The starting design was a 119-residue nanobody against a bacterial protein containing a pyrroline-5-carboxylate reductase catalytic N-terminal domain.

Target: MNISIIGAGNIGKVLARRLVEKGHAVRIANSRGGASLQAVAQQTGATASNVPDMIADADVIVVTIPLAKVPQLPKGLFDNAKPSAVVVDTCNYYPRQRDGRIDGIEAGANESRWVEEQIGHPVIKVFNNIYAAHLEGMGKPAGTAGRIALPVAGDDPKAKQIVFGLVDDIGFDAVDTGTIADSWRQQPGSPVYTADLDAQGVKDALARASKERTADWKATPASPGTFDRPA

Starting design: EVQLVESGGGLVQPGGSLTLSCAASGFPFEELMIAWYRQAPGKKRELVAGINDDGDTRYMDSVKGRFTISRDNAKNSVYLQMNSLRAEDTAVYYCATVVIRPGYSKDVWGQGTLVTVSS

Backbone model:
């Protein structure tokens, strides 16, 4: 498939390398471009691109930038996407640590619903709940006992099936979380988040999730990307 | 078990320079978002500078242009280059991070390193 990755951070680089290894045609972009992006392209086997140029031909578009930067994407960026294109959201809300206060999320919006509102396109949420080093190094062949599973949330069943295939390609089982309205079950602070569970463990963890954000995952008055109580 | 260890503090004259280091262990370093805080006697601890996992940086207003935070993922370390030091920069400097775990987060602090700016 033609896969376009918006973001060359830790998750974006791992996804690029793993998907190229599986025979996908991968393009990758970051905001800086230049020598840093070319180095990432060489390390991963992906093709360096820029954000506007990698949308129209993509089968899958991965949004993997800091959540607070999502509104900075070009307006109407996804208008030229193929009708069949799948947009993947890997983003997490880290108000105290990185993103600062986002009022819509603090008022109760699901993180991926907020992303959909910002970009004007439905998303499939996946890859938000695993450390990049584990995504890189802990994939196993299908059928391996104890294979790590990743939760996948989204409103379009056909788009989710495509994403299940990609998750399997890179060495993980997939567990259907449900719709984007259910995606709070896999957000930071949930029992499944970064827990490295097999498929049954993920199902059990999703069932135990609570919709309420705890204080660790809420903005403070000092939060544009900092905390006043990291101890 | 995550540990942060600061080093590089000392006595320096006004206008001088100093480099602080923060070495991390016990967690995938590239996942850490690390910040430097400082605490002067009788004052509350305040954020000085931070660096995200993607390398983006932030600074308090009074240190912008004088301090530079950087990271070296190969050495599991974050650095704070402090230039044009002033008496009001005198404090114990701490590096800190938040380790994100299933169901909760844990704040991790180093032990601190003293910086004294005095003639």
């Amino acid at each position: 498939m033609n896969i376009s990755i918006i973001g060359a951070g830790n998750i974006g680089k791992v996804l690029a390398r793993r998907l190229v290894e599986k025979g996908h045609a991968v393009r990758i972009a970051n905001s800086r471009g230049g020598a840093s992006l070319q180095a990432v392209a060489q390390q991963t086997g992906a093709t360096a691109s820029n954000v506007p140029d990698m949308i129209a031909d993509a089968d899958v578009i991965v949004v993997t930038i800091p959540l607070a930067k999502v509104p900075q994407l070009p307006k109407g960026l996804f208008d030229n996407a193929k009708p069949s294109a799948v947009v993947v959201d890997t983003c997490n809300y880290y108000p105290r640590q990185r993103d600062g206060r986002i009022d819509g999320i603090e008022a109760g919006a699901n993180e991926s619903r907020w992303v959909e509102e910002q970009i004007g396109h439905p998303v499939i949420k996946v890859f938000n709940n695993i450390y990049a080093a584990h995504l890189e190094g802990m994939g196993k062949p299908a059928g391996t006992a104890g294979r790590i599973a990743l939760p996948v949330a989204g409103d379009d069943p056909k788009a989710k099936q495509i994403v299940f295939g990609l998750v399997d390609d890179i060495g993980f089982d997939a567990v259907d979380t449900g719709t984007i309205a259910d995606s709070w079950r896999q957000q930071p602070g949930s029992p499944v988040y970064t827990a490295d569970l097999d498929a049954q463990g993920v199902k059990d963890a999703l069932a135990r999730a609570s919709k309420e954000r705890t204080a660790d995952w809420k903005a403070t008055p000092a939060s544009p990307g900092t905390f006043d109580r990291p101890a | 078990e995550v540990q942060l260890v600061e080093s590089g503090g000392g006595l320096v004259q006004p206008g001088g320079s100093l480099t602080l280091s923060c070495a991390a262990s016990g967690f995938p370093f590239e996942e850490l978002m690390i910040a430097w805080y400082r605490q002067a006697p009788g004052k509350k601890r305040e954020l000085v500078a931070g660096i995200n996992d993607d390398g983006d940086t932030r600074y308090m207003d009074s240190v912008k242009g004088r301090f530079t935070i950087s990271r070296d993922n190969a050495k599991n370390s974050v650095y704070l280059q402090m230039n044009s030091l002033r008496a009001e920069d005198t404090a114990v400097y701490y590096c800190a991070t938040v380790v994100i775990r299933p169901g909760y987060s844990k704040d991790v602090w180093g032990q601190g390193t003293l910086v004294t700016v005095s003639s």

All structures and effects on binding were a prediction model's presumably reasonable estimates, not measurements. Numbering is sequential along each chain, not by an antibody scheme.

In the binder's CDR1, F27 and E31 rested against target Y131, and M33 against target Y94, Q97 and R98. In CDR2, D56 formed a salt bridge with target K69. In CDR3, I100 sat among target Y94, Y193 and W217, while S105 hydrogen-bonded to target D216. Each mutant was built on and compared with the best design so far, called the parent. All substitutions were in the binder.

## F27L+S105A

This mutant was predicted to bind worse and could not be placed reliably. Leucine removed the aromatic ring beside target Y131, and alanine removed the hydroxyl bonded to target D216. Either loss could have mattered.

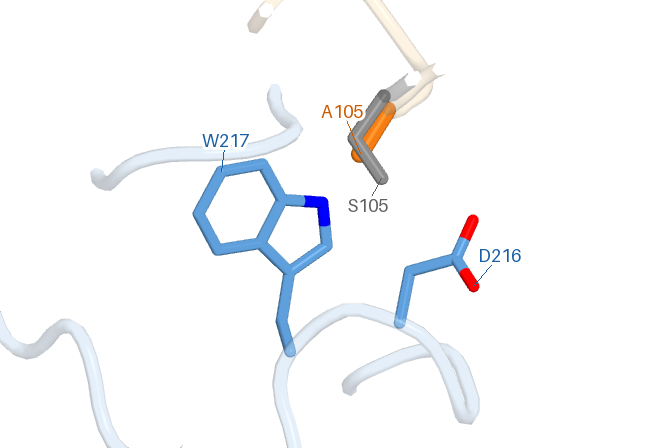
S105A with target D216 and W217, showing the old side chain in gray, the new in orange and target residues in blue. Only one of the repeated predictions is pictured each time, with dashes for its possible hydrogen bonds; some don't hold up in repeat predictions, and the text doesn't count them.

## E30H+R58N

These substitutions were predicted to weaken binding. E30 in CDR1 had bonded to target N10 through its backbone, and R58 in CDR2 had only grazed target P224. The mutant's placement was uncertain, and those contacts did not explain the decline.

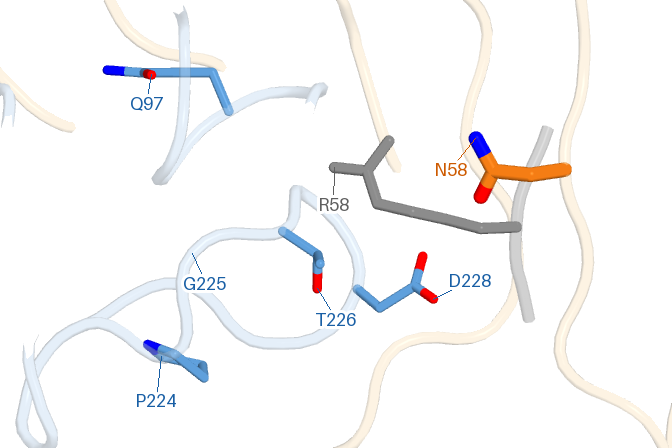
R58N with target Q97, P224 and T226.

## R58G+S105K

The mutant was predicted to bind far worse. Glycine made CDR2 more flexible, while a long lysine replaced the serine next to target D216 and W217. No dependable pose emerged, but lysine may have been too large there, despite a charge complementary to the aspartate.

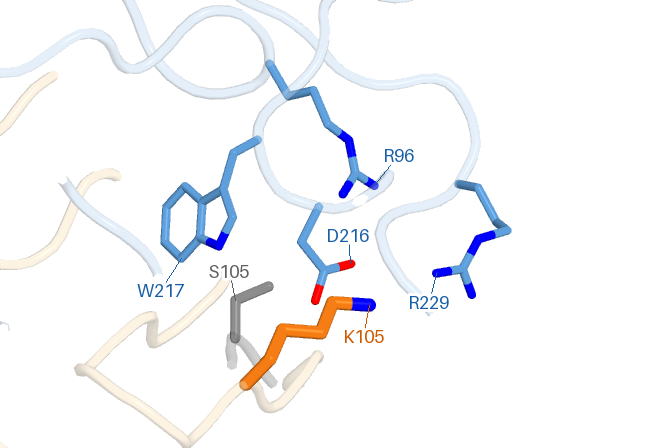
S105K, laid onto the parent's pose, with target R96, D216 and W217.

## E30S+E31L

Replacing both CDR1 glutamates was predicted to weaken binding greatly, leaving the orientation unresolved. E31 had hydrogen-bonded to the backbone of target A132. A leucine side chain cannot do this, which plausibly contributed.

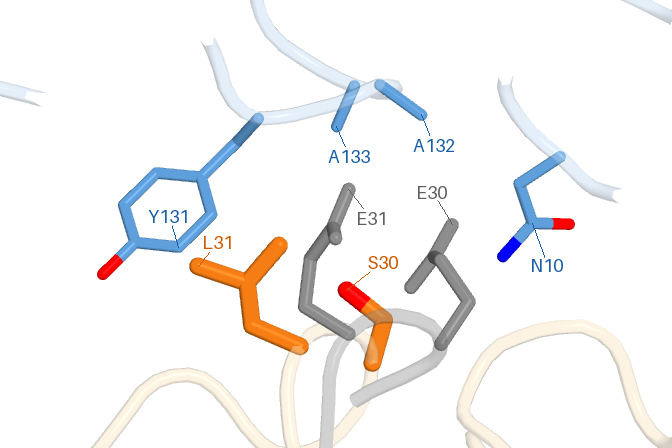
E30S+E31L with target N10, Y131 and A132.

## N52T+R101G

This mutant was predicted to bind better and became the parent. In CDR2, threonine kept the contact with target R98. In CDR3, glycine, like arginine, only brushed target Y131, Y193 and T194, and now also W217. Binder S105 lost its backbone bond to target D216. The contacts did not explain the gain, though removing a bulky, little-used arginine may have helped the loop settle.

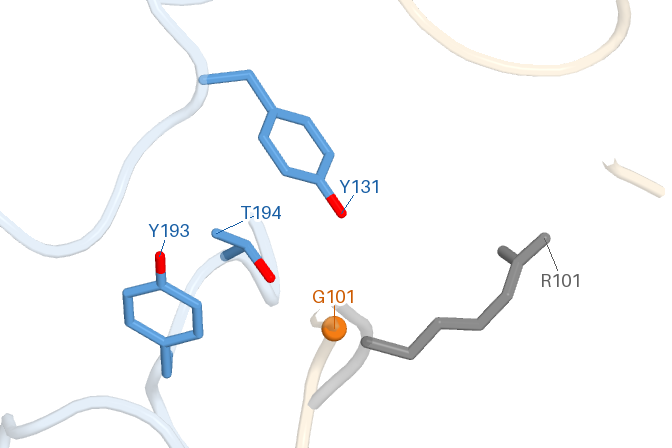
R101G with target Y131, Y193 and T194.

## F27N+G103Y

The pair was predicted to weaken binding. Asparagine retained little of the phenylalanine's contact with target Y131. In CDR3, tyrosine met target P191 and hydrogen-bonded to target R208, but glycine's backbone bond to target S190 disappeared. The new contacts apparently did not offset the losses.

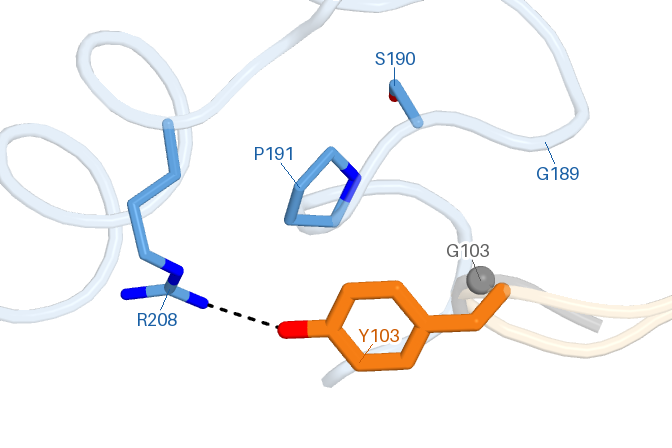
G103Y with target S190, P191 and R208.

## R58W+I100V

This mutant was predicted to bind much worse, with no trustworthy pose. Valine is one carbon smaller than isoleucine and may have underfilled the space among target Y94, Y193 and W217. Tryptophan also added bulk in CDR2, where R58 had lacked a consistent contact.

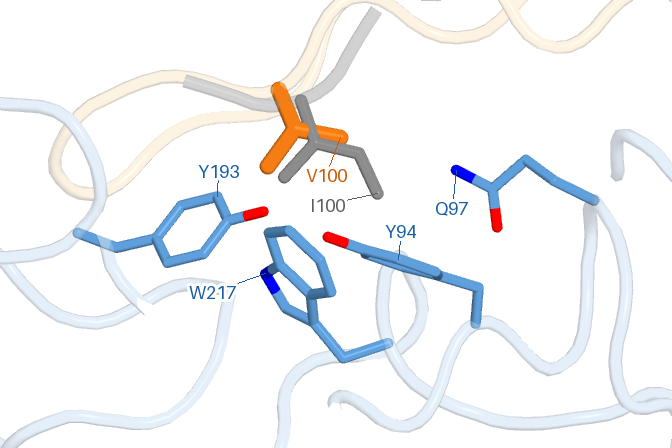
I100V with target Y94, Y193 and W217.

## I100L+P102Y

Together these CDR3 substitutions were predicted to weaken binding sharply. Leucine changed the branching of the side chain within the target's aromatic cluster, and tyrosine replaced the rigid proline against target A195. The complex was poorly defined, so a shape mismatch remained an inference.

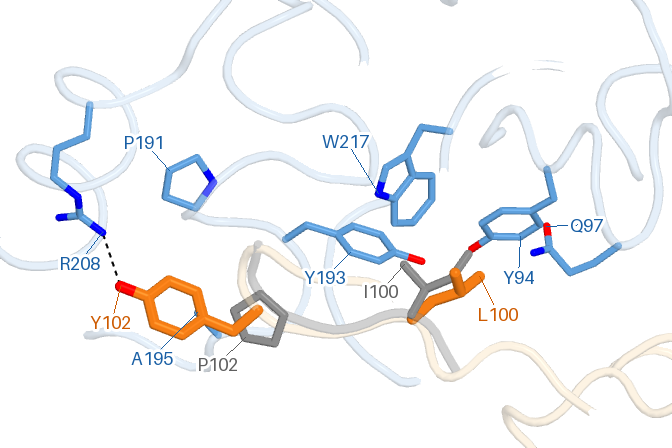
I100L+P102Y with target Y94, Y193, A195 and W217.

## E31D+P102K

The mutant was predicted to bind far worse and had no clear docking position. Aspartate kept the charge of E31 but may have been too short to reach the backbone of target A132. Lysine put a flexible, charged chain where proline had met nonpolar target A195.

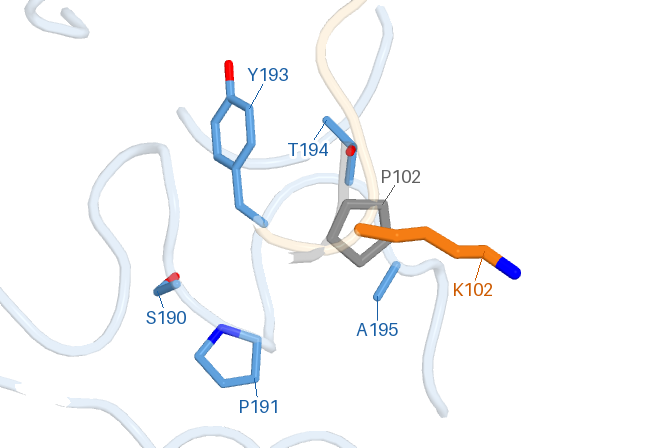
P102K with target P191, T194 and A195.

## R58I+Y104F

These substitutions were predicted to weaken binding. Isoleucine gained contact with target F227, while CDR3 residue 104 still only skimmed target W217. Elsewhere, binder Y37 gained a hydrogen bond to the backbone of target T226 and binder V98 reached target G225, but S105 no longer nestled against target D216. With contacts mostly gained, the decline had no clear explanation.

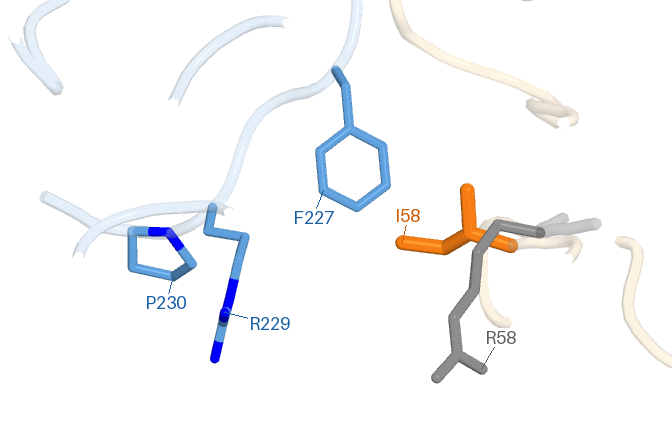
R58I with target F227, R229 and P230.

## D53K+D107W

This mutant was predicted to bind much worse. D53 in CDR2 had lightly touched target N10, and D107 in CDR3 had no stable partner. No reliable structure showed why, but the added net positive charge may have been unwelcome near basic target residues such as R96.

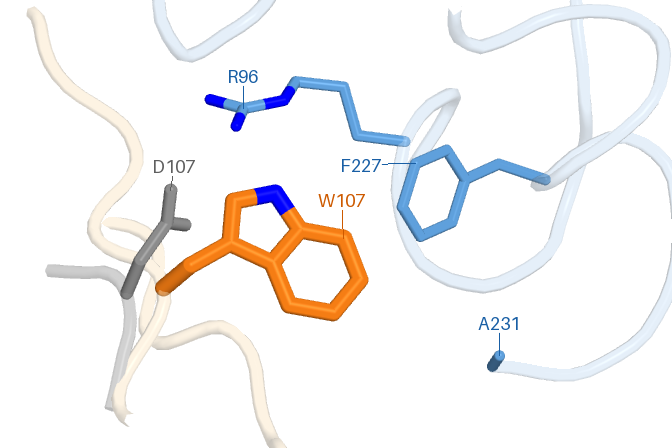
D107W, laid onto the parent's pose, with target R96, F227 and A231.

## G101R+P102A

The pair was predicted to weaken binding severely, leaving the pose in doubt. Arginine returned to a marginal contact position, and alanine replaced the proline beside target A195. Because the starting design had docked with R101, losing the proline's packing and rigidity was a plausible, though unisolated, cause.

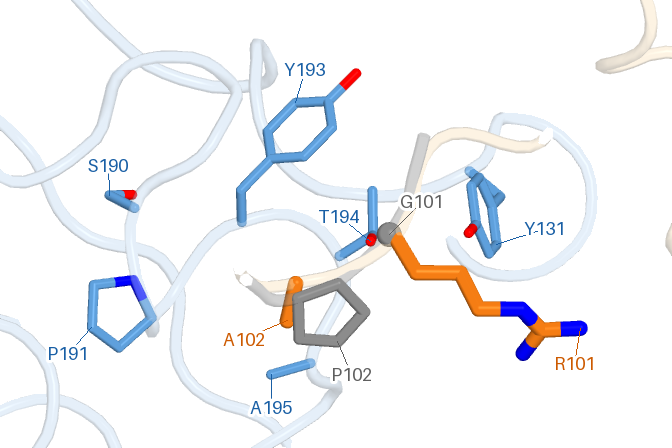
G101R+P102A with target Y131, Y193 and A195.

## R58D+V98L

These substitutions were predicted to strengthen binding, and both were carried forward. The binder shifted on the target. Where arginine had lacked a lasting contact, aspartate lay against target F227 and hydrogen-bonded to its backbone, a role that suits a short carboxylate. In CDR3, the longer leucine kept valine's contact with target Q97, reached target R96 and added a backbone hydrogen bond to Q97. Neither substitution could be credited alone.

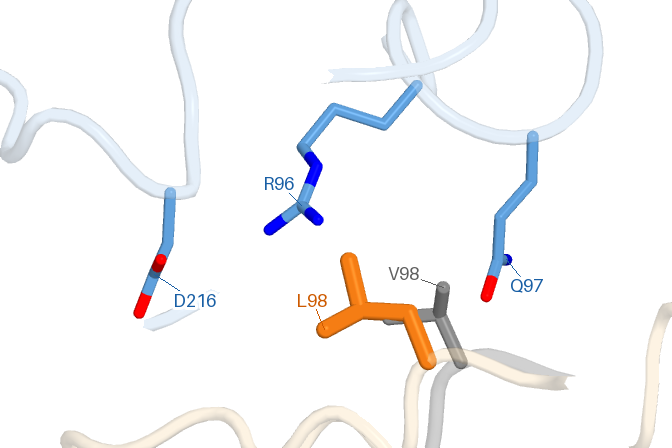
V98L with target R96, Q97 and D216.

## M33T+D54Q

The mutant was predicted to bind far worse than its new parent and could not be positioned with confidence. Threonine probably lacked methionine's reach across target Y94, Q97 and R98. In CDR2, glutamine lengthened and neutralized an aspartate that had fitted against target G9 and bonded to the backbone of target N10.

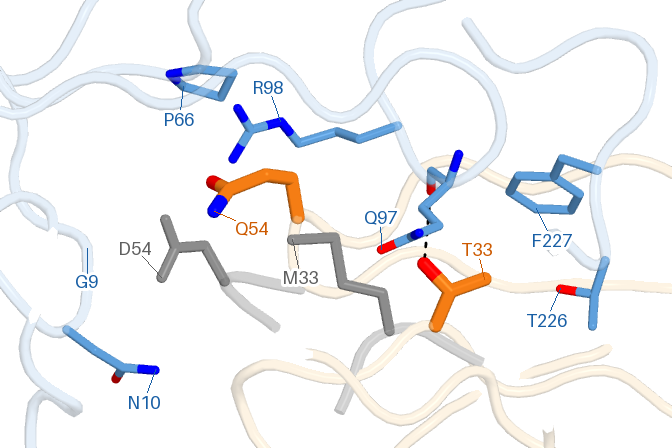
M33T+D54Q with target G9, N10, Q97 and R98.

## F27M+I100K

This pair was predicted to weaken binding greatly. Methionine removed the ring beside target Y131, and lysine introduced a charge where isoleucine had sat among target Y94, Y193 and W217. Burying that charge would probably be costly, although the mutant's geometry remained uncertain.

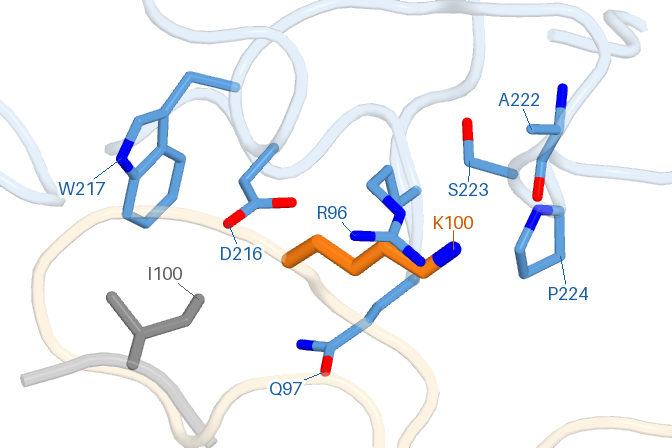
I100K, laid onto the parent's pose, with target Q97, D216 and W217.

## F27Y+G103A

The mutant was predicted to bind much worse, without a settled pose. Tyrosine added a hydroxyl near target Y131. G103 had made backbone-to-backbone hydrogen bonds with target G189 and S190, a close approach that even alanine's methyl group might have disturbed.

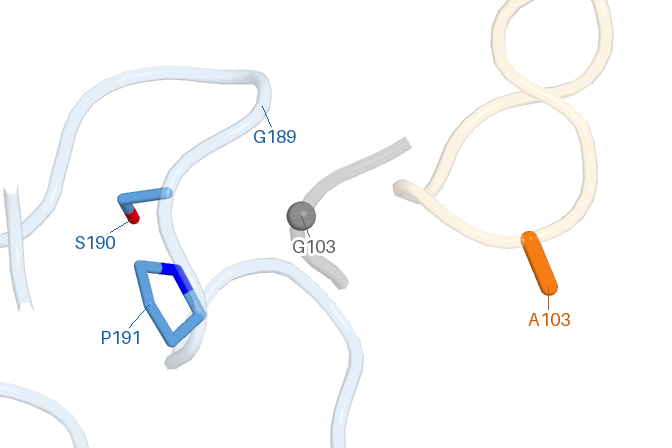
G103A, laid onto the parent's pose, with target G189, S190 and P191.

## Final design and target preferences

The best design carried N52T+R58D+V98L+R101G. It was predicted to bind far better than the starting design, with moderate confidence in its modelled interface.

Final design: EVQLVESGGGLVQPGGSLTLSCAASGFPFEELMIAWYRQAPGKKRELVAGITDDGDTDYMDSVKGRFTISRDNAKNSVYLQMNSLRAEDTAVYYCATLVIGPGYSKDVWGQGTLVTVSS

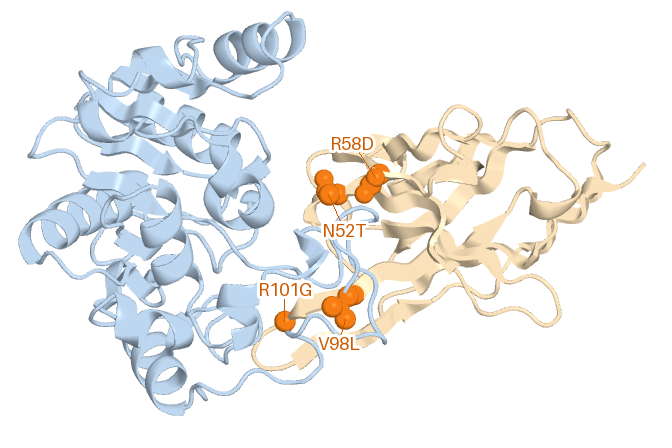
The final complex, with the target pale blue, the binder pale orange and side chains that differ from the start as orange spheres.

The predictions favored a binder with closely fitted nonpolar side chains: F27 against target Y131, M33 across target Y94, Q97 and R98, L98 beside target R96 and Q97, I100 in the aromatic cluster, and P102 against target P191 and A195. They also favored small CDR3 residues, with glycine at 101, G103 against the target backbone and S105 bonded to target D216.

Acidic binder residues supplied much of the polar interface. E31, D54 and D58 bonded to the target backbone at A132, N10 and F227, respectively. D56 formed salt bridges with target R32 and K69, and D107 with target R96.

The predictions disfavored mutants that reshaped or charged I100, replaced F27 or P102, enlarged G103, or altered E31 or D54. Because substitutions always came in pairs, each single-position preference remained an inference.